Designing a minibinder against a GntR family regulator from Citricoccus

A phenylalanine near the end of the target chain offers its aromatic ring to an approaching binder. The target is a GntR family transcriptional regulator from Citricoccus, and the site also includes nonpolar loop residues and several arginines.

Target sequence: MTEQERVYLQLRDDLLAGAISPLVRITEMRVAERYSVSRTPARDALARLRADRLLAFRDGALYRYMPTRKELSDLYELRVTLERQGIVRCTGGADTVHDTALIEDELALWHERKSQGVTPDAGFVTADEQFHLTLLLASGNTEMVEILKGVNQRIRSVRMHDYLTQDRINSTIDEHLEIGELVLTGRLLEALEALESHIGESQTVSLARATDSFSL

Starting minibinder, 67 residues in four helices: MMTEEDLEWFDEEELQEIARKFKRFLELLEESEDGDIEKLFKKAFGAPPIGMISDASFIYRKVKAKQ

Computed backbone of the complex, before any changes:
């Protein structure tokens, strides 16, 4: 692994985890120092992250990308568009059907989570993303999956606050089990409605938490 | 959520600038009757992303505590 690839992956993971404040000016010098590399691999990593749209340029500098409220809504609409079509494309006949083995494997994880319980944790967002990615992947269009991955990366740090309460964890587990079971039993119109409701609830919670309180 | 370790990313000039912009935000909030927090924050800081308010508040409190 080259130094550029190592820095790219490490900085990307820090950005996606929300470990770098969006107020930090992310410069070649700071990246080089923090990740123990020279400026050339740092510069190349930053260029790649900017191309991934995980950095935002403002006031002459690079910062962690954070969606505005409108961008969050737009990205949720894109998410719904892709995920809804994943179900819709499988309603039309025998040639396009869900890969039920993928869904069964995913639901086994969610049944285990239900049985053992899950403690609230911001990292739970990646388990949620994986359910939705697997459901979409099971519908067979890998290009749609790649786009959804990009959406997930750009909204993840905002969504991490969703899973700090037990009620949100519990409802997510129950809704994933419901949606997956509806798909496995061929009840695709019901799955579509459940999926849209589930994503809509997620959007409502994410938008409500977008302007966190501050101490004066 | 910003911590004391996160402050190491900033030099002193940056901390003072962020504190100054947050003070401006507070002044705008006090003057405003409708209290649209995001609109006023954007006016003080530019086009801030979701979640920047709490980080800016943390920095402001740390800078103010040293005065």
């Amino acid at each position: 692994m080259t130094e550029q690839e190592r820095v790219y992956l490490q900085l990307r993971d820090d950005l996606l985890a929300g470990a770098i404040s969006p107020l930090v000016r992310i410069t070649e010098m700071r990246v080089a120092e923090r990740y123990s590399v020279s400026r050339t691999p740092a510069r190349d990593a930053l260029a790649r992250l900017r191309a991934d749209r995980l950095l935002a340029f403002r006031d002459g500098a690079l910062y962690r990308y954070m969606p505005t409220r409108k961008e969050l809504s737009d990205l949720y609409e894109l998410r719904v568009t892709l995920e809804r079509q994943g179900i819709v494309r499988c309603t039309g006949g025998a040639d396009t059907v869900h890969d039920t083995a993928l869904i069964e494997d995913e639901l086994a994880l969610w049944h285990e989570r239900k049985s053992q319980g899950v403690t609230p944790d911001a990292g739970f967002v990646t388990a949620d993303e994986q359910f939705h990615l697997t459901l979409l992947l099971a519908s067979g269009n890998t290009e749609m999956v790649e786009i959804l991955k990009g959406v997930n990366q750009r909204i993840r740090s905002v969504r991490m606050h969703d899973y700090l309460t037990q009620d949100r964890i519990n409802s997510t587990i129950d809704e994933h089990l419901e949606i997956g079971e509806l798909v496995l039993t061929g009840r695709l119109l019901e799955a579509l409605e459940a999926l849209e409701s589930h994503i809509g609830e997620s959007q409502t919670v994410s938008l409500a938490r977008a302007t966190d309180s501050f101490s004066l | 959520m910003m911590t004391e370790e996160d402050l190491e990313w900033f030099d002193e000039e940056e901390l003072q600038e962020i504190a100054r912009k947050f003070k401006r935000f507070l002044e705008l909030l006090e003057e405003s009757e409708d209290g649209d927090i995001e609109k006023l924050f954007k006016k003080a800081f530019g086009a801030p992303p979701i979640g920047m308010i709490s980080d800016a508040s943390f920095i402001y409190r740390k800078v103010k505590a040293k005065q």

Every structure and binding effect described here is computed, and none has been measured. Each step mutates the baseline, meaning the best design so far.

At the start, the binder's W9, F10, I18 and M52 cover a patch around the target's L23 and V24. The binder's F22, F25, L26 and I53 meet the target's tail at F214 and L216, while its I50 lies against the target loop bearing M66 and T68.

What happens with D11E+I50M+I59M, which changes two loop positions and one in helix 4? The design ranks far worse. The unbranched M50 trades the target's M66 and T68 for R69 and V158, while the other two positions stay marginal. The binder's E14 also loses its salt bridge to target R25, and its I18 leaves target L23. Position 50 is a plausible cause, though it is not tested alone.

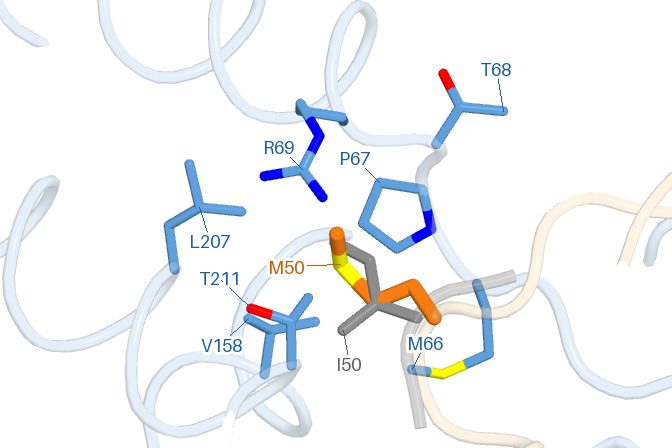
I50M is shown near target M66, T68, R69 and V158, with the old side chain gray, the new one orange and target residues blue. Here and below, any dashes link polar atoms that lie close in one sampled model; only those that persist from model to model count as bonds in the text.

How does F22L, in helix 2, fare? It ranks better and becomes the baseline. The phenylalanine rests on the target's F214 and L216, whereas leucine finds no lasting partner. Elsewhere, binder E38 gains a hydrogen bond to the backbone of target R69, and binder P48 settles against target P67, so the benefit may be indirect.

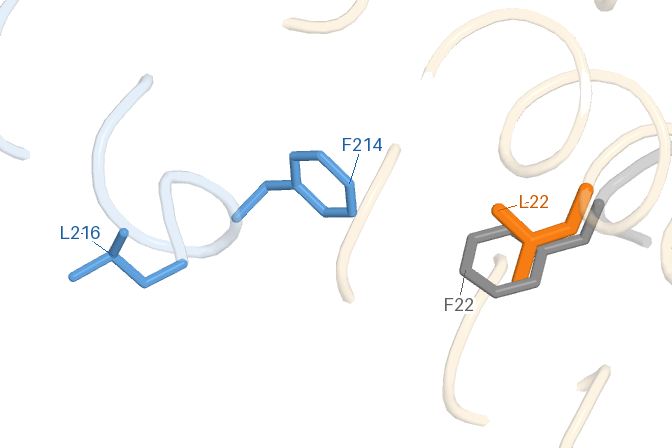
F22L is shown with target F214 and L216.

Does D6Q, in helix 1, make a difference? It is predicted to be neutral, and the baseline stays. Aspartate only grazes target A19, while the longer glutamine lies against it and hydrogen bonds to the backbone of G18 and A19. The contacts just gained by the binder's E38 and P48 disappear, which may offset this.

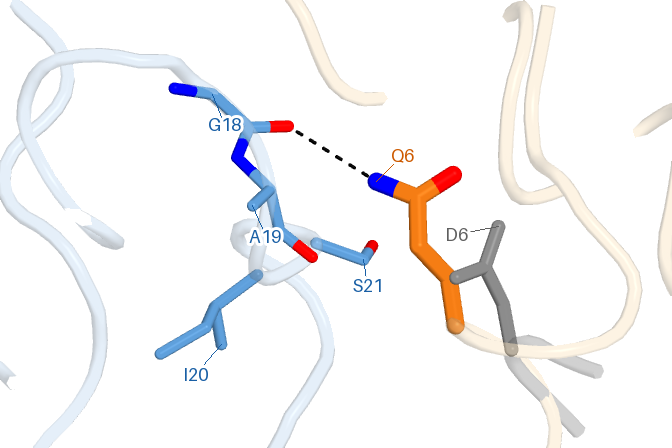
D6Q is shown beside target G18, A19, I20 and S21.

What about E5K+L40A+P49H, in helix 1, helix 3 and the loop that follows? This combination is predicted to be beneficial and is carried forward. Of the three new residues, only H49 engages the target, reaching T211 where proline had no stable contact. The binder's I50, M52 and Y60 also pick up target L207, M66 and L216, respectively, although some other packing is lost. The loop may sit better, but no single mutation can take the credit.

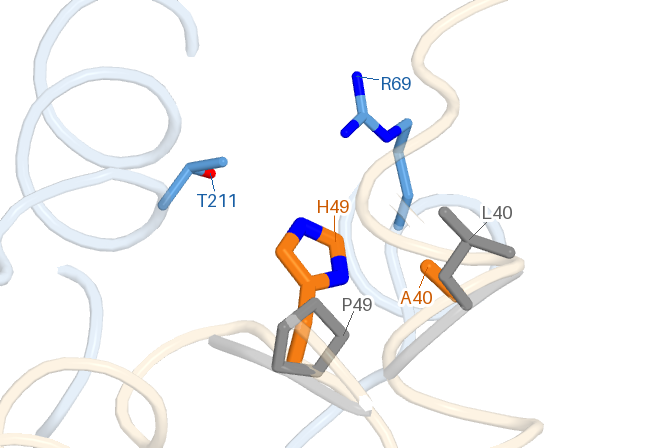
P49H and L40A are shown with target R69 and T211.

Where does F10V+P48F+H49Q+A56K lead, with three loop changes and one in helix 4? It ranks far worse. In the baseline, F10 covers the target's L23 and V24, P48 lies along its M66, P67 and T68, and H49 meets its T211. The mutant cannot be placed reliably on the target, so there are no new contacts to interpret.

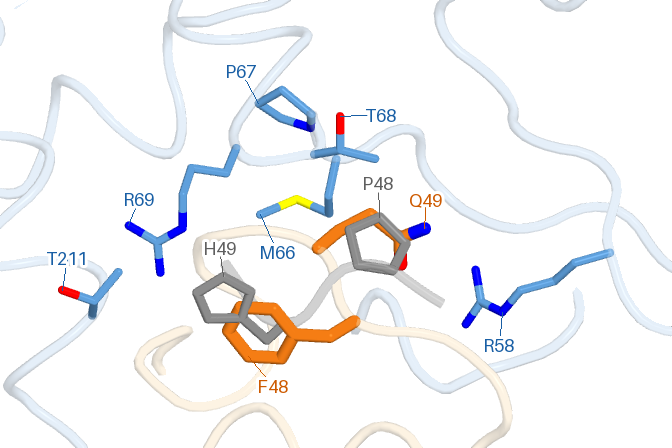
H49Q and P48F are shown near target M66, P67, T68 and T211.

How does F10G+M52L+A56L, in the first loop and helix 4, compare with the baseline? It is predicted to be strongly deleterious, and its binding arrangement is uncertain. Glycine removes the ring that covered target L23 and V24, and leucine reshapes the side chain that met target P22 and M66. Either could matter, as could extra bulk at binder position 56.

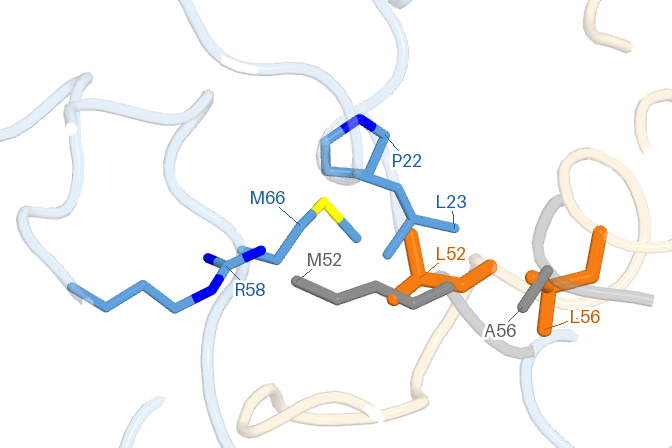
M52L and A56L are shown with target P22, L23, R58 and M66.

What does the loop mutation I50V do on its own? The design ranks worse. Isoleucine reaches the target's R69, V158 and L207, but valine, one carbon smaller, keeps only V158. Binder R61 also leaves target L216. Position 50 appears to need the reach of isoleucine, and the earlier methionine variant hints that shape counts too.

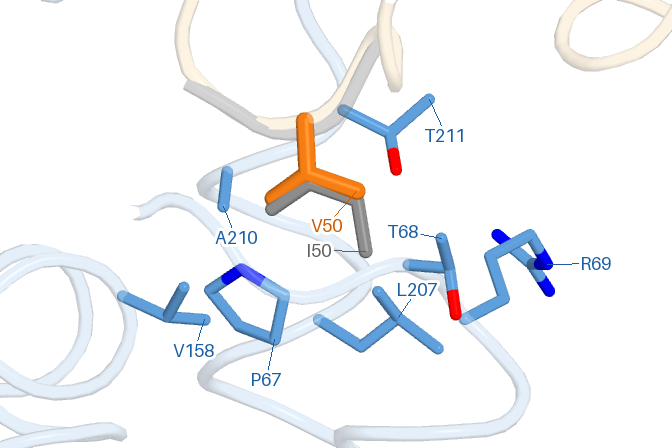
I50V is shown among target R69, V158 and L207.

What follows from I37T+E38R+I50M+S57G, spanning helix 3 to helix 4? The prediction is strongly deleterious. E38 had hydrogen bonded to the backbone of target R69, and arginine now puts a positive charge beside that positive residue. G57 loses serine's hydrogen bond to the backbone of target S215. M50 keeps target V158 but exchanges R69 and L207 for P67 and T211, and T37 stays out of contact. Repulsion and the lost bonds may both contribute.

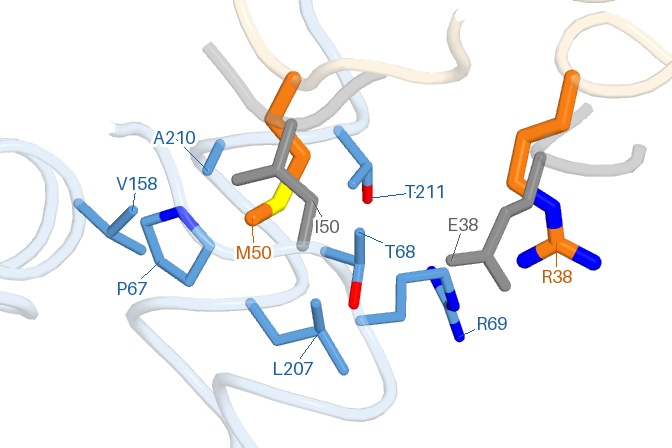
I50M and E38R are shown with target P67, R69, V158 and T211.

How about F10Y+P48M+M52Q+S54Y, in two loops and helix 4? It ranks far worse, with no dependable model of the complex. All four original residues touch the target, including S54, whose backbone bonds to that of target S213. Added polarity at positions 10 and 52 may suit their nonpolar partners poorly, but the effects cannot be separated.

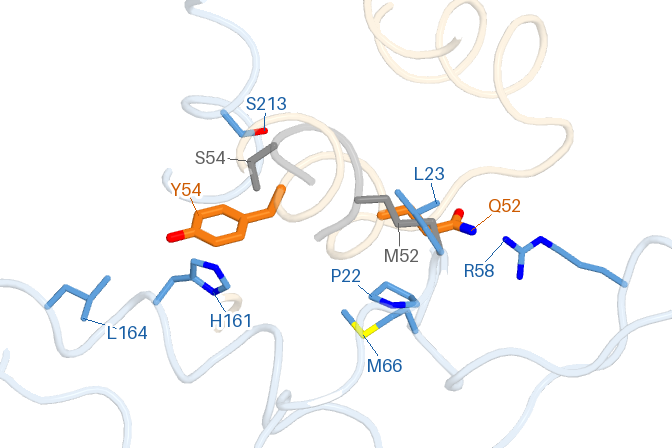
M52Q and S54Y are shown near target P22, M66 and S213.

Does the loop mutation D11T shift the ranking? It ranks about the same and is not kept. Aspartate and threonine both merely brush target R30, which suggests that this position contributes little to the interface.

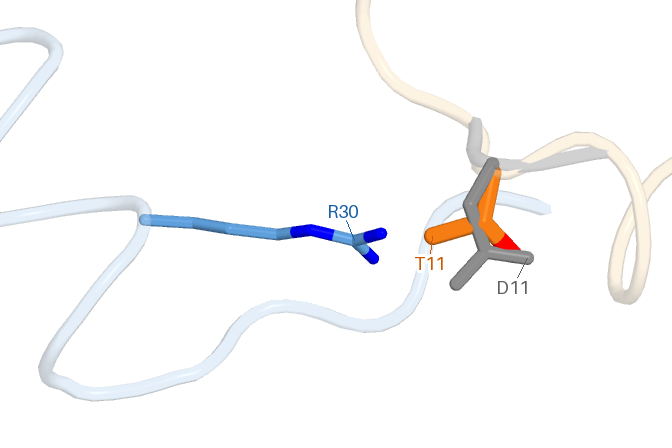
D11T is shown beside target R30.

What comes of K21Y+I37H+D55W, in helices 2, 3 and 4? Together they are predicted to be strongly deleterious. W55 leans on the target's S21 and P22 but gives up aspartate's hydrogen bond to S21. H37 reaches target F214, and Y21 has no lasting partner. The binder also loses polar links to target R25 and R69, so the new packing may not repay what is lost.

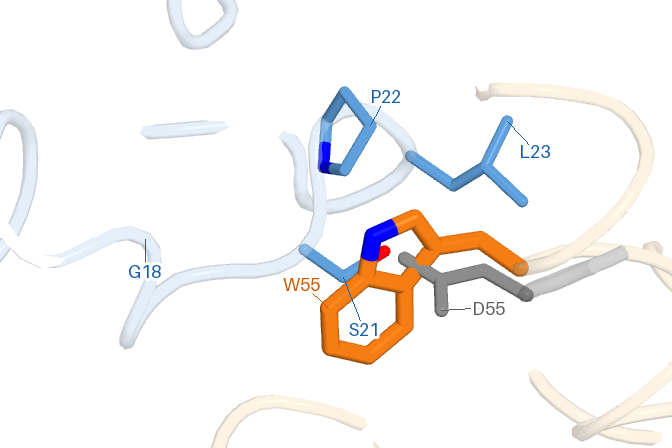
D55W is shown with target S21, P22 and L23.

What is the effect of W9Y, in helix 1? It ranks worse. Tryptophan spreads over the target's I20, V24, R30 and R34, and its backbone hydrogen bonds to R30. Tyrosine keeps the packing on V24 and forms a hydrogen bond to R34. The larger ring system probably suits this broad surface, which includes the nonpolar stems of the arginines.

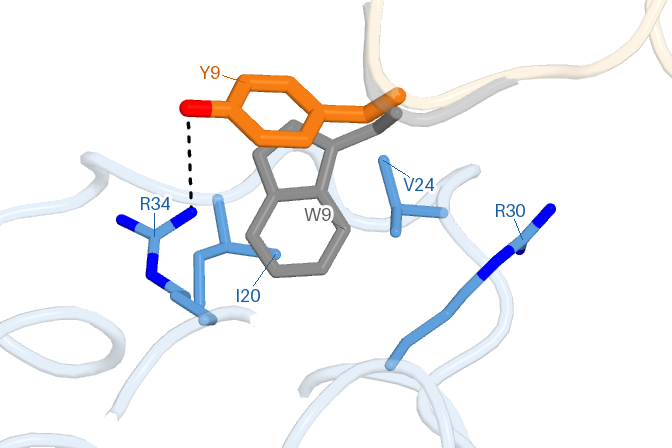
W9Y is shown among target I20, V24, R30 and R34.

How does F10Y+I18Y+P48R fare, in two loops and helix 2? It ranks far worse, and the binder has no trustworthy placement. In the baseline, both F10 and I18 rest on target L23, so two tyrosines may crowd that patch. Arginine also replaces the rigid proline beside target P67, leaving the cause unresolved.

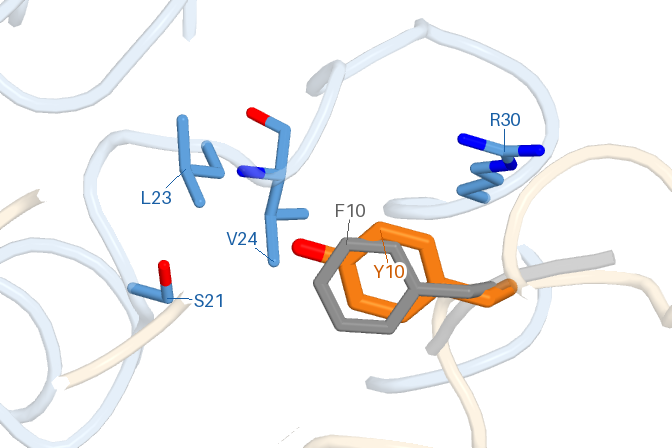
F10Y is shown with target S21, L23, V24 and R30.

And E38D+M52K+D55E+S57N, in helices 3 and 4? This set is predicted to be strongly deleterious. D38 forms a salt bridge with target R69 in place of a hydrogen bond to its backbone, and E55 preserves the bond to target S21. However, K52 brings a charge to the target's nonpolar P22 and L23, and N57 loses the bond to target S215. These last two changes seem the likelier causes.

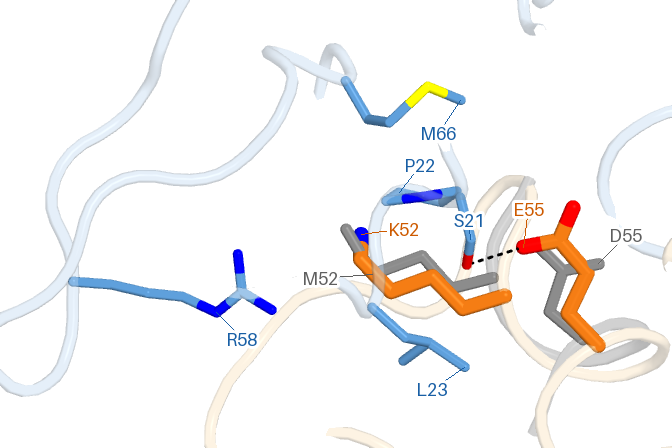
M52K and D55E are shown near target S21, P22, L23 and M66.

What does D6Q+D11T+L22F+P48V do, across helices 1 and 2 and two loops? It ranks better and becomes the baseline. Q6 again meets target A19 and the backbone of G18, T11 stays marginal, and the restored F22 makes no stable contact. V48 gives up proline's packing along the target loop, while neighboring H49 gains a hydrogen bond to the backbone of target M66 and binder I37 reaches target F214. D6Q and D11T were each neutral alone, and L22F undoes an earlier gain, so the benefit may come from P48V or from the combination.

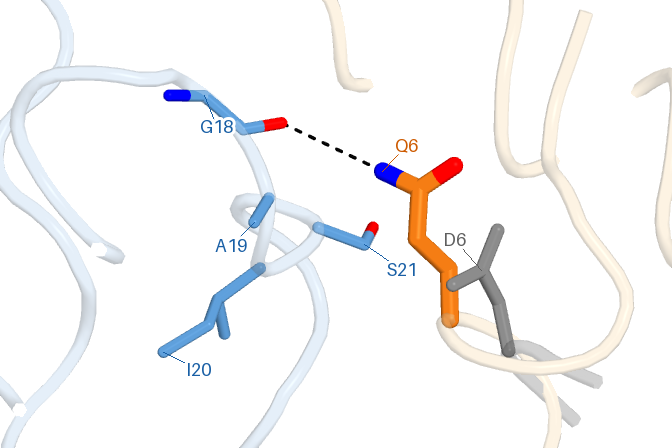
D6Q is shown with target G18, A19, I20 and S21.

What happens with F22L+L29W+A47T+D55V, in helix 2, a loop and helix 4? The design ranks far worse. L22 and W29 both gain contact with target F214, and T47 presses closer to target R58. V55 meets target P22 and L23 but cannot keep the side-chain hydrogen bond to S21, and binder H49 loses its bond to target M66. As in the step containing D55W, extra packing may fail to replace polar contacts.

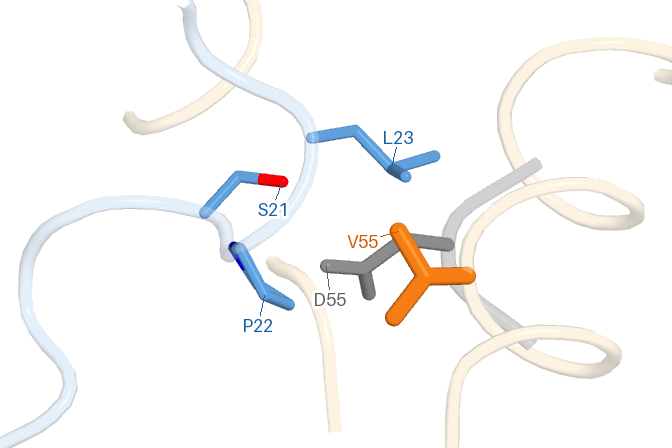
D55V is shown beside target S21, P22 and L23.

The best design overall carries E5K+D6Q+D11T+L40A+P48V+P49H. It ranks far better than the start, and its interface is predicted with confidence.

Final sequence: MMTEKQLEWFTEEELQEIARKFKRFLELLEESEDGDIEKAFKKAFGAVHIGMISDASFIYRKVKAKQ

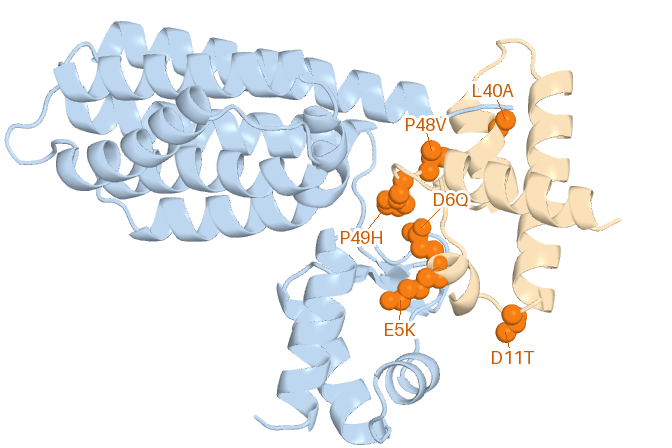
The final complex is shown with the target pale blue, the binder pale orange and the side chains that differ from the start as orange spheres.

What, then, does this target want from a binder? The predictions favor nonpolar cover around the target's L23 and V24, supplied by tryptophan at binder position 9, phenylalanine at 10 and 45, isoleucine at 18 and methionine at 52. They also favor isoleucine at 50, lodged between the target's V158 and its M66 to R69 stretch, and nonpolar side chains at 25, 37 and 53 around target F214. The case is clearest for W9 and I50, where a smaller replacement alone ranks worse.

Around this packing, the favored design keeps an acidic residue at 38 facing target R69, aspartate at 55 bonded to target S21, and serine at 57 bonded to the backbone of target S215. The predictions argue against replacing F10, putting a positive charge at 38 or 52, or trading those hydrogen bonds for bulk, although these warnings all rest on combined mutations.